Q: The target is a 4'-phosphopantetheinyl transferase superfamily protein from Erysipelotrichaceae.

Target sequence: MRDFAIRWFGHGPEASYAALAPCFQQRVNRYTHPQARQQSIEAYTLLQTLLTRHAIPLQPLRLLPSGKWTMGPWFVSLTHCATGAAALISTRNDSIDMEPVRPLSWKRVEKTLSAAERHALANSSRPEAAFMTFWTRKEAYIKQKSEAGDVSYRAIDTLAWAGRATSWESHGTIVTVLEEIETCDA

Starting minibinder: MKITFHLEYKGKDVTVEIDKDKLEAISKEKKAVFLATVDGDNLVVYFITKDDVKLFKFDLEELLK

In silico complex, binder last:
């Protein structure tokens, strides 16, 4: 089973810190920047919505050695940016990432895209959206991996497992959902 | 299996589902990165490979039935 929820900002009242379960409040309290803190409140509120939707009892969040969050048998993935927040739950190590489309940076392209991805970018009629599609797929992949440390973004070839990810644009933002990638497939 | 998109269409947030096998059949390339976006009344899907970019359009009114 996998499900996710998204909230786009700018419509209706902000989610309330006080409505979060205490364990989620503890996570939110790690943020010092007000904007990032509010985005985190929104992401955890979406997670609570998913738990209610599926009648999943609240359990402690556990950080695996891989850096992945779990709640009992469920894998949890959270993401947020200036335009919105999202939460995902799954029985597999799936992940979600979102980022607004931005003007290209040649330094960022050189640091992050593989040779094949740079070639694809050069052929794209929408290079900013294409870049962010590759970027969010790399970020979603990194969220699944078991080791914290330096990651060569260029070494992550999103074309190799393109069919494992879904990407779309909404509210000027690329959202990517990635199915679990087997370590040997990467 | 179904692929789910959370899109903005006609000023509203909508959920659109597409059969994954349908997208794979259209791309004819399993290593195509795709990006779905709204353009007018269509869901436009860009299929991005190392060699080219192709696109296909789906009628959103049909998908939302």
């Amino acid at each position: 089973m996998r499900d996710f929820a998204i909230r786009w900002f700018g419509h209706g009242p902000e989610a309330s810190y006080a409505a979060l379960a205490p364990c989620f409040q503890q996570r939110v309290n790690r943020y010092t920047h007000p904007q990032a803190r509010q985005q985190s409140i929104e992401a955890y509120t979406l997670l609570q919505t998913l738990l209610t939707r599926h009648a999943i009892p609240l359990q402690p969040l556990r950080l695996l050695p891989s850096g992945k969050w779990t709640m009992g048998p469920w894998f949890v993935s959270l993401t947020h940016c200036a335009t919105g927040a999202a939460a995902l739950i799954s029985t597999r190590n799936d992940s979600i990432d979102m980022e607004p489309v931005r003007p290209l940076s040649w330094k960022r392209v050189e640091k992050t895209l593989s040779a094949a991805e740079r070639h694809a970018l050069a052929n794209s009629s929408r290079p900013e959206a294409a870049f962010m599609t590759f970027w969010t797929r790399k970020e979603a992949y990194i969220k699944q991996k078991s080791e914290a440390g330096d990651v060569s973004y260029r070494a992550i070839d999103t074309l190799a497992w393109a069919g494992r990810a879904t990407s779309w644009e909404s509210h000027g933002t690329i959202v990517t959902v990635l199915e679990e990638i087997e370590t040997c497939d990467a | 299996m179904k692929i789910t998109f959370h899109l903005e269409y006609k000023g509203k947030d909508v959920t659109v589902e597409i059969d994954k096998d349908k997208l794979e059949a259209i791309s004819k390339e399993k290593k195509a990165v795709f990006l779905a976006t709204v353009d007018g009344d269509n869901l436009v899907v860009y299929f991005i490979t190392k060699d080219d970019v192709k696109l296909f359009k789906f009628d959103l009114e049909e998908l939302l039935k």

A: All structures here are predicted, and every effect on binding is computed from them rather than measured.

Q: What happens when the binder takes K20R, A32L and F34L together?

A: The mutant is predicted to impair binding severely. In the starting binder, Lys20 forms a salt bridge with target Glu179, Ala32 grazes target Ala162, and Phe34 rests against target Thr166. The mutant has no reliable modelled position on the target, and these swaps cannot be separated here.

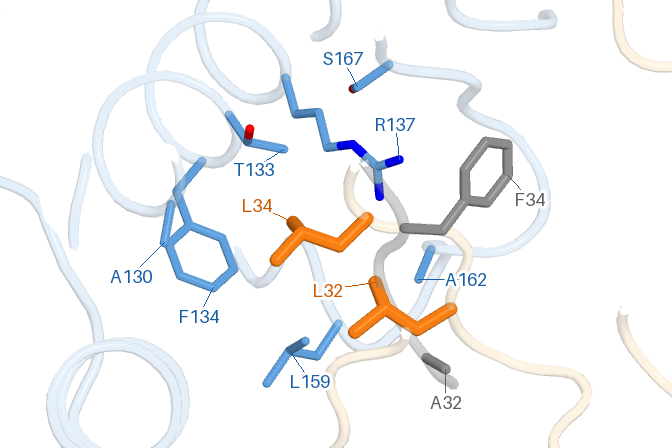
F34L and A32L are shown with old side chains in gray, new ones in orange and target residues, including Arg137 and Ala162, in blue. Throughout, dashed lines are the polar contacts of just the one model drawn; some don't hold up in repeat predictions, and the text doesn't count them.

Q: And F34L alone?

A: It too is predicted to impair binding greatly. Besides touching Thr166, binder Phe34 hydrogen-bonds through its backbone to target Arg137. Leucine could in principle keep that bond, and with no dependable model of the new complex, the cause is unclear.

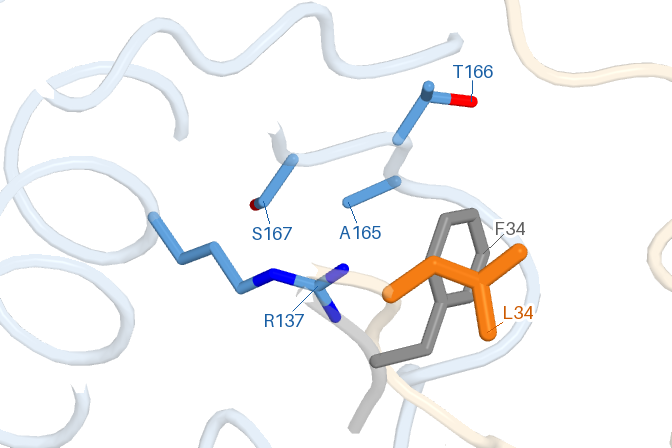
F34L appears beside target Arg137 and Thr166.

Q: What about F5I, in the binder's first strand?

A: This swap is predicted to impair binding. Phe5 lies against target Thr166 and Trp168, while isoleucine keeps only Trp168. Binder Lys20 gains contact with target Gly163, but the broad aromatic ring probably covers this surface better than a short, branched side chain.

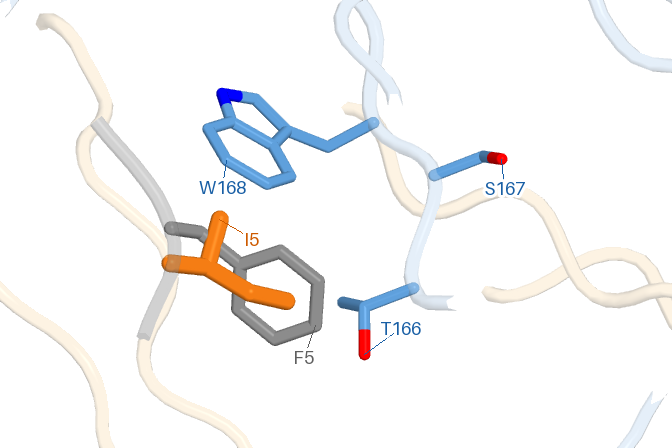
F5I is shown with target Thr166, Ser167 and Trp168.

Q: Suppose F5I comes with E8K and K20L?

A: That combination is predicted to impair binding sharply, and no convincing complex emerges. It reverses the charge of binder Glu8, which sits against target His171, and removes the positive charge that pairs with target Glu179. Either could add to the cost of F5I.

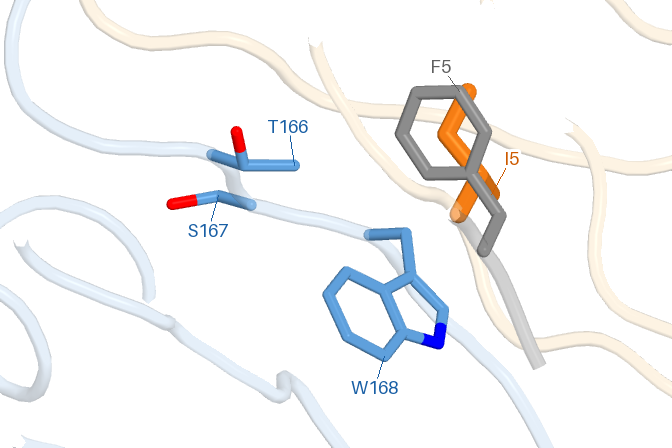
The F5I swap of this mutant appears near target Thr166 and Trp168.

Q: How does K22I, in the first helix, fare?

A: It is predicted to impair binding heavily. Binder Lys22 has no consistent contact with the target, and the mutant cannot be placed reliably, so the contacts offer no explanation.

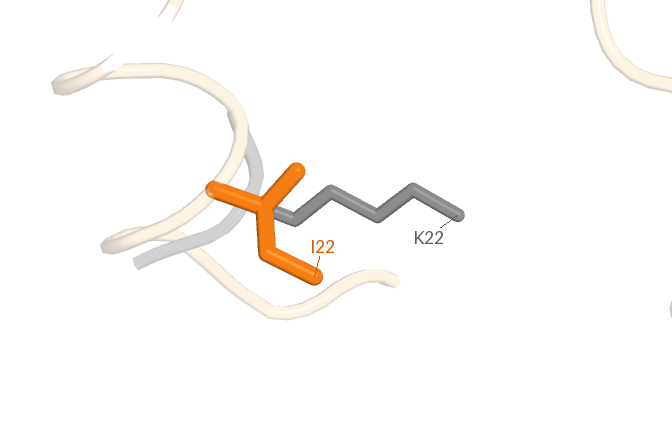
K22I is shown with no target residue near enough to draw.

Q: What do K20L, V33S and F34A do?

A: Together they are predicted to impair binding greatly, leaving the bound position uncertain. Val33, in the binder's third strand, nestles among target Phe134, Arg137, Leu159 and Ala162. Small, polar serine probably suits that largely greasy patch poorly, though the mutant also gives up the Lys20 charge and the Phe34 ring.

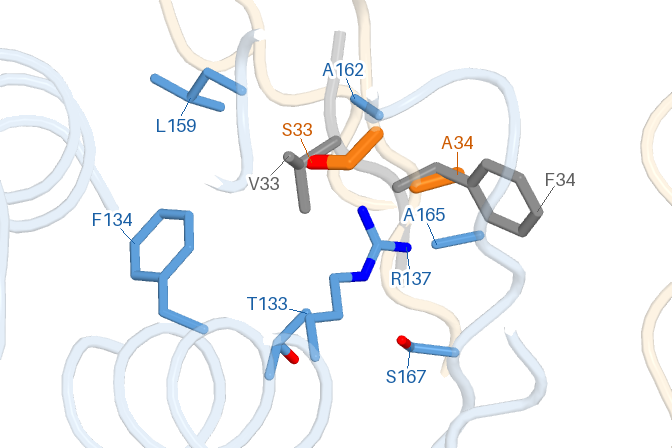
V33S and F34A are drawn with target Phe134, Arg137, Leu159 and Ala162.

Q: And L35H, along the same strand?

A: Histidine there is predicted to impair binding severely. Binder Leu35 fits among target Ala129, Ser167, Trp168 and Ile174. The new contacts cannot be modelled with confidence, but a rigid, polar ring is a plausible misfit in this mostly nonpolar space.

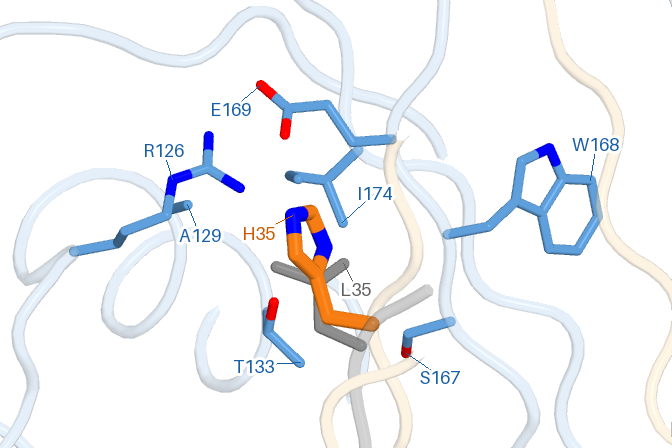
L35H appears among target Ala129, Ser167, Trp168 and Ile174.

Q: What if the swap is F5Q?

A: It is predicted to impair binding strongly, with no trustworthy complex. Binder Phe5 covers target Thr166 and Trp168, and glutamine fares worse here than isoleucine. That suggests nonpolar character matters, with the ring a further advantage.

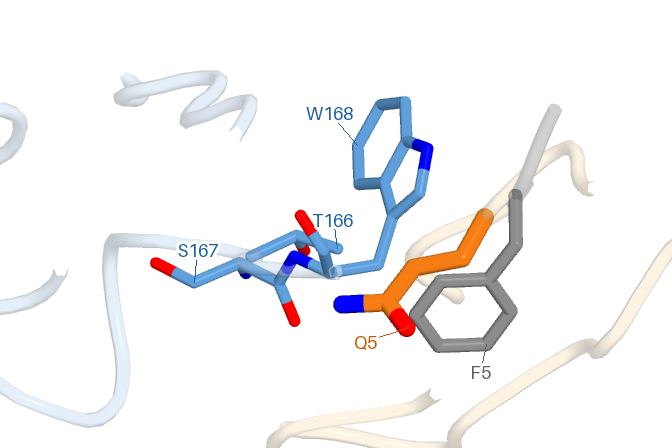
F5Q is drawn next to target Thr166 and Trp168.

Q: How about V33I, F34T and D51G?

A: Predicted binding is essentially unchanged, so the starting design remains the running best. Ile33 keeps valine's neighbours and adds target Thr158. Thr34 retains the backbone bond to target Arg137 but loses Thr166, while the loop's Gly51 loses aspartate's backbone bond to target Asn123. The binder's Lys20 salt bridge also goes. Gains and losses may cancel.

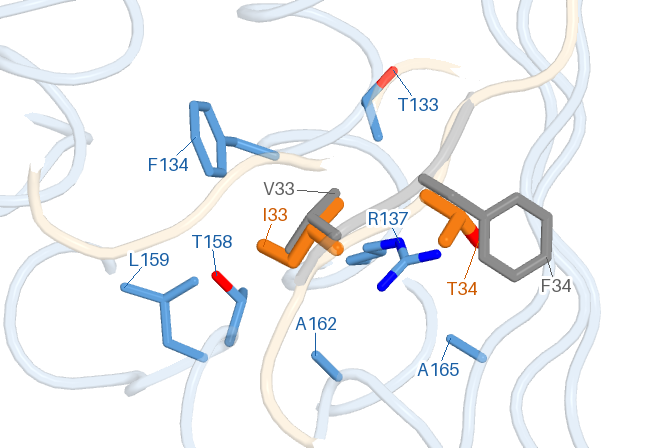
V33I and F34T are shown with target Phe134, Arg137 and Thr158.

Q: What comes of K22I, F34S and A36V?

A: This mutant is predicted to improve binding and becomes the running best. Ile22 stays clear of the target, and Ser34 keeps the backbone bond to target Arg137 while giving up Thr166. Val36, like alanine, pairs backbone to backbone with target Ser167 and Glu169 and touches Trp168.

Valine favors strands and may steady that pairing, but no swap can take sole credit. Since K22I alone is predicted to be very harmful, context evidently matters, and position 34 does not always need a ring.

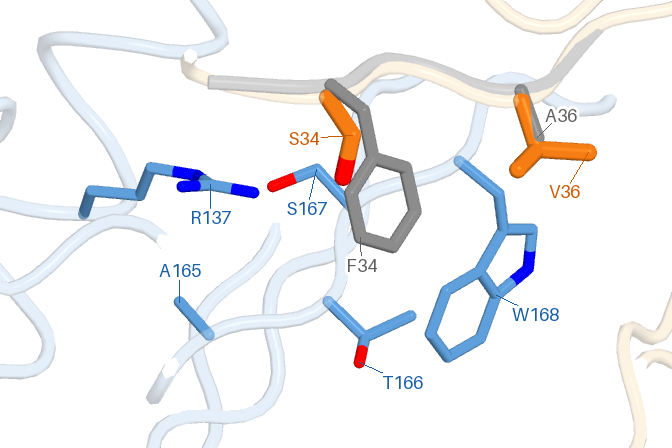
F34S and A36V appear alongside target Arg137, Ser167 and Trp168.

Q: On that background, what does V33Q do?

A: It is predicted to impair binding greatly. Binder Val33 now contacts target Thr133, Phe134, Arg137 and Thr158, whereas the mutant finds no clear placement. This single swap supports the idea that the patch prefers a branched hydrophobic side chain to a polar one.

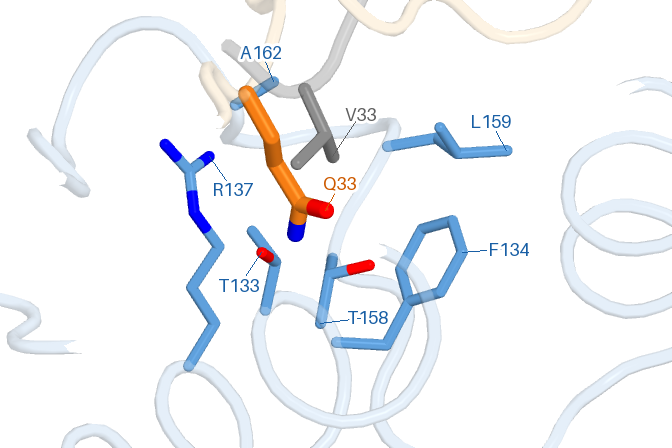
V33Q is shown among target Thr133, Phe134, Arg137 and Thr158.

Q: And I48T, in the fourth strand?

A: Threonine is predicted to impair binding severely, with no reliable complex. Binder Ile48 leans on target Ala120 and Ala130. Threonine is also branched, but it is shorter and carries a hydroxyl, so it probably covers those methyl groups less well.

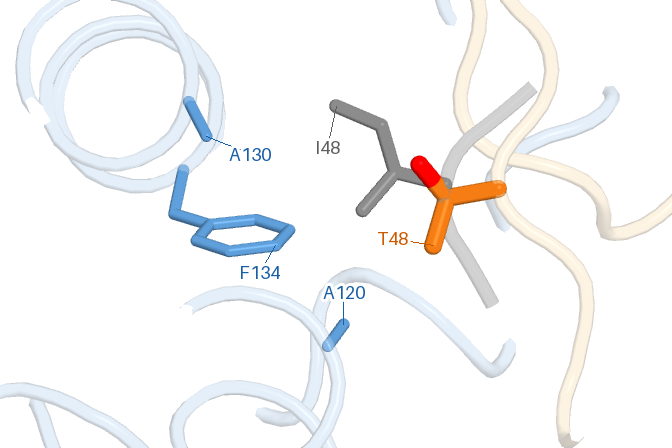
I48T is drawn with target Ala120, Ala130 and Phe134.

Q: What is the effect of L7D?

A: The swap is predicted to impair binding sharply. Leu7, in the binder's first strand, lies against target Trp168. The mutant's placement is unresolved, but burying a short, charged side chain against that ring would likely be costly.

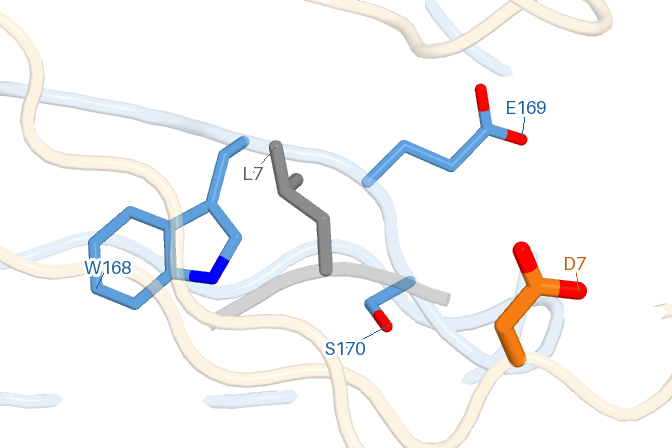
L7D appears near target Trp168, Glu169 and Ser170.

Q: What about V53Q, in the fifth strand?

A: Glutamine is predicted to improve binding, and it joins the running best. Binder Val53 simply touches target Ser124. Gln53 keeps that contact and hydrogen-bonds to the backbone and side chain of target Ser125, so its reach and amide group seem to suit this polar loop. Elsewhere, binder Thr49 gains a backbone bond to target Asn123, while binder Thr37 loses its bond to target Glu169.

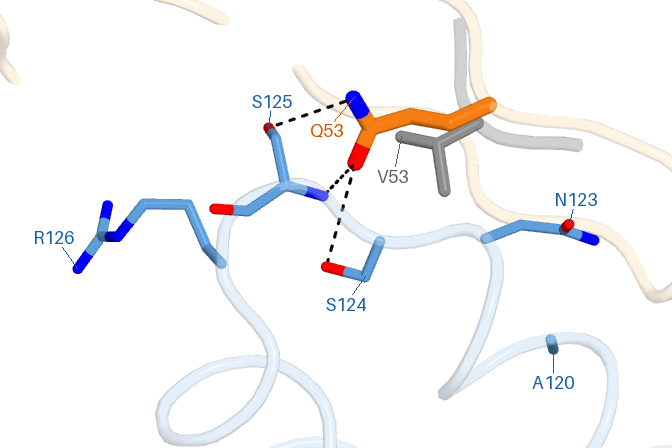
V53Q is shown beside target Asn123, Ser124 and Ser125.

Q: How does H6T fare?

A: It is predicted to improve binding and is carried forward. Binder His6 contacts target Phe4 and Ile6 and makes backbone bonds to Trp168 and Ser170, whereas threonine only brushes target Trp8, Trp168 and Ser170. Those local losses do not explain the gain. A small rearrangement may contribute: binder Ile3 now reaches target Phe4 and binder Thr37 regains its bond to Glu169, although binder Phe5 leaves target Thr166.

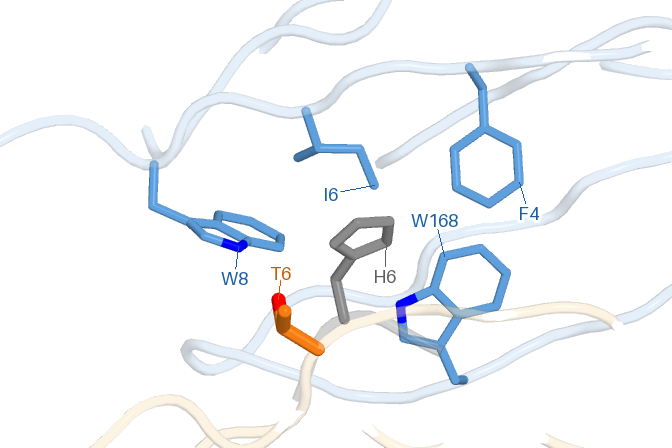
H6T is drawn with target Phe4, Ile6, Trp8 and Trp168.

Q: And L7G?

A: This mutant is predicted to impair binding greatly. Binder Leu7 covers target Trp168, but glycine merely skims target Ser170. Binder Glu8 also loses its backbone bond to Ser170 and its contact with target His171, though binder Thr6 picks up a bond to Ser170. Taken with L7D, this suggests that a hydrophobic side chain here anchors the strand.

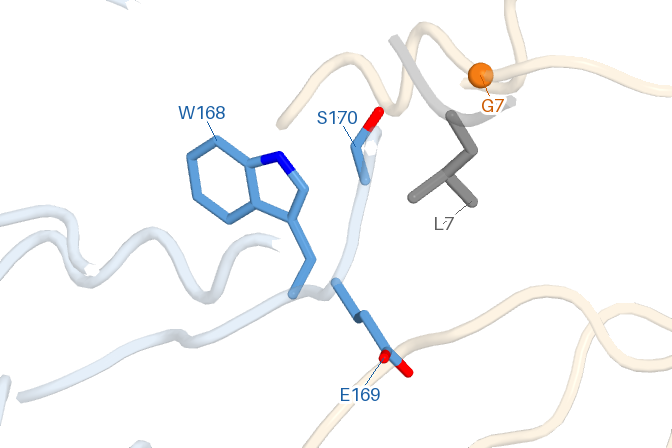
L7G appears with target Trp168, Glu169 and Ser170.

Q: What happens with K20H, K31V and D51L?

A: They are predicted to impair binding heavily, and no dependable complex results. Binder Lys31 and Asp51, both in loops, have only glancing contact with target Leu159 and Asn123, respectively. Losing the Lys20 salt bridge to target Glu179 may matter, but an earlier mutant sheds it with no net predicted cost, so the cause stays open.

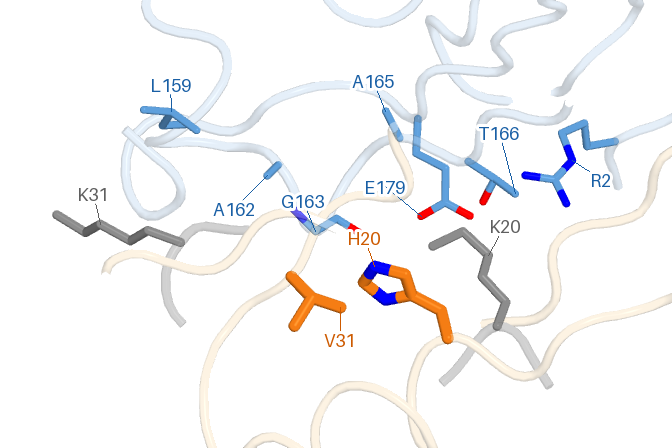
K20H and K31V are shown near target Leu159, Gly163 and Glu179.

Q: What about V33A, L35T and K50I?

A: This set is predicted to impair binding severely. Ala33 keeps target Phe134 but loses Thr133 and Arg137. Thr35 keeps target Trp168 and hydrogen-bonds to Thr133, yet loses Ala129, Ser167 and Ile174. Ile50 retains lysine's contacts and adds target His119. Reduced hydrophobic filling at positions 33 and 35 is the likeliest cause, though no swap is isolated.

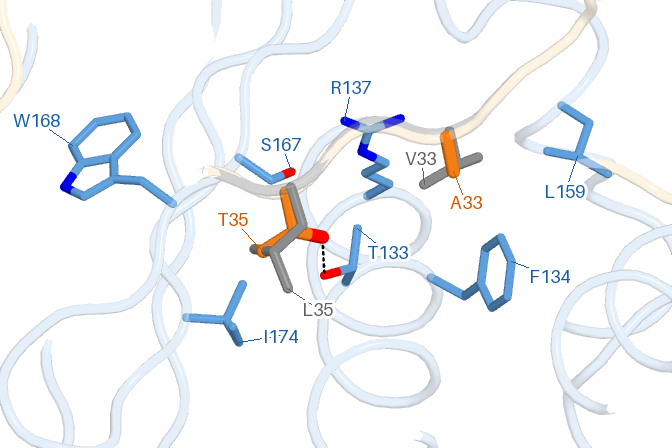
L35T and V33A are drawn with target Thr133, Phe134, Trp168 and Ile174.

Q: Which design is best overall?

A: The one carrying H6T, K22I, F34S, A36V and V53Q. Together these swaps are predicted to improve binding greatly over the start, with a confidently modelled interface.

Its sequence: MKITFTLEYKGKDVTVEIDKDILEAISKEKKAVSLVTVDGDNLVVYFITKDDQKLFKFDLEELLK

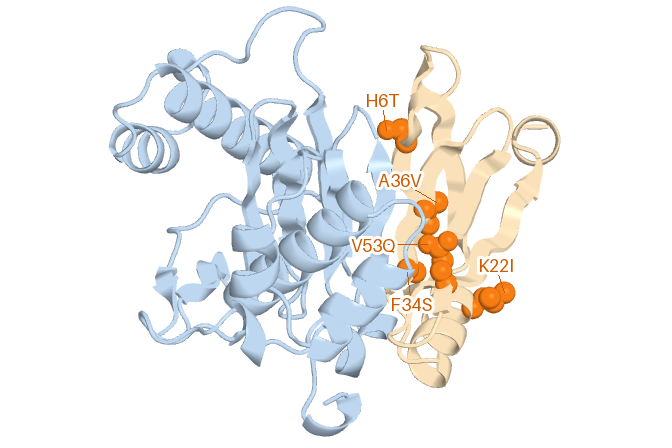
The whole complex shows the target in pale blue and the binder in pale orange, with side chains that differ from the start as orange spheres.

Q: What does this target want from a binder?

A: The predictions favor a binder strand that pairs with target Ser167 and Glu169 through Val36, supported by hydrophobic side chains. Around target Trp168, they prefer an aromatic ring at binder position 5 and leucines at 7 and 35. Position 33 suits valine, or perhaps isoleucine, against target Phe134, and position 48 suits isoleucine against target Ala120.

Polar side chains are favored where they find partners, notably binder Gln53 with target Ser125. The best design also pairs its Ser34 with target Arg137 and its Lys20 with target Glu179. Threonine is preferred to histidine at binder position 6, for less certain reasons.

The predictions argue against shrinking binder positions 5, 7, 33, 35 and 48 or making them polar, and against leucine at 34. They support isoleucine at 22 only in the company of Ser34 and Val36.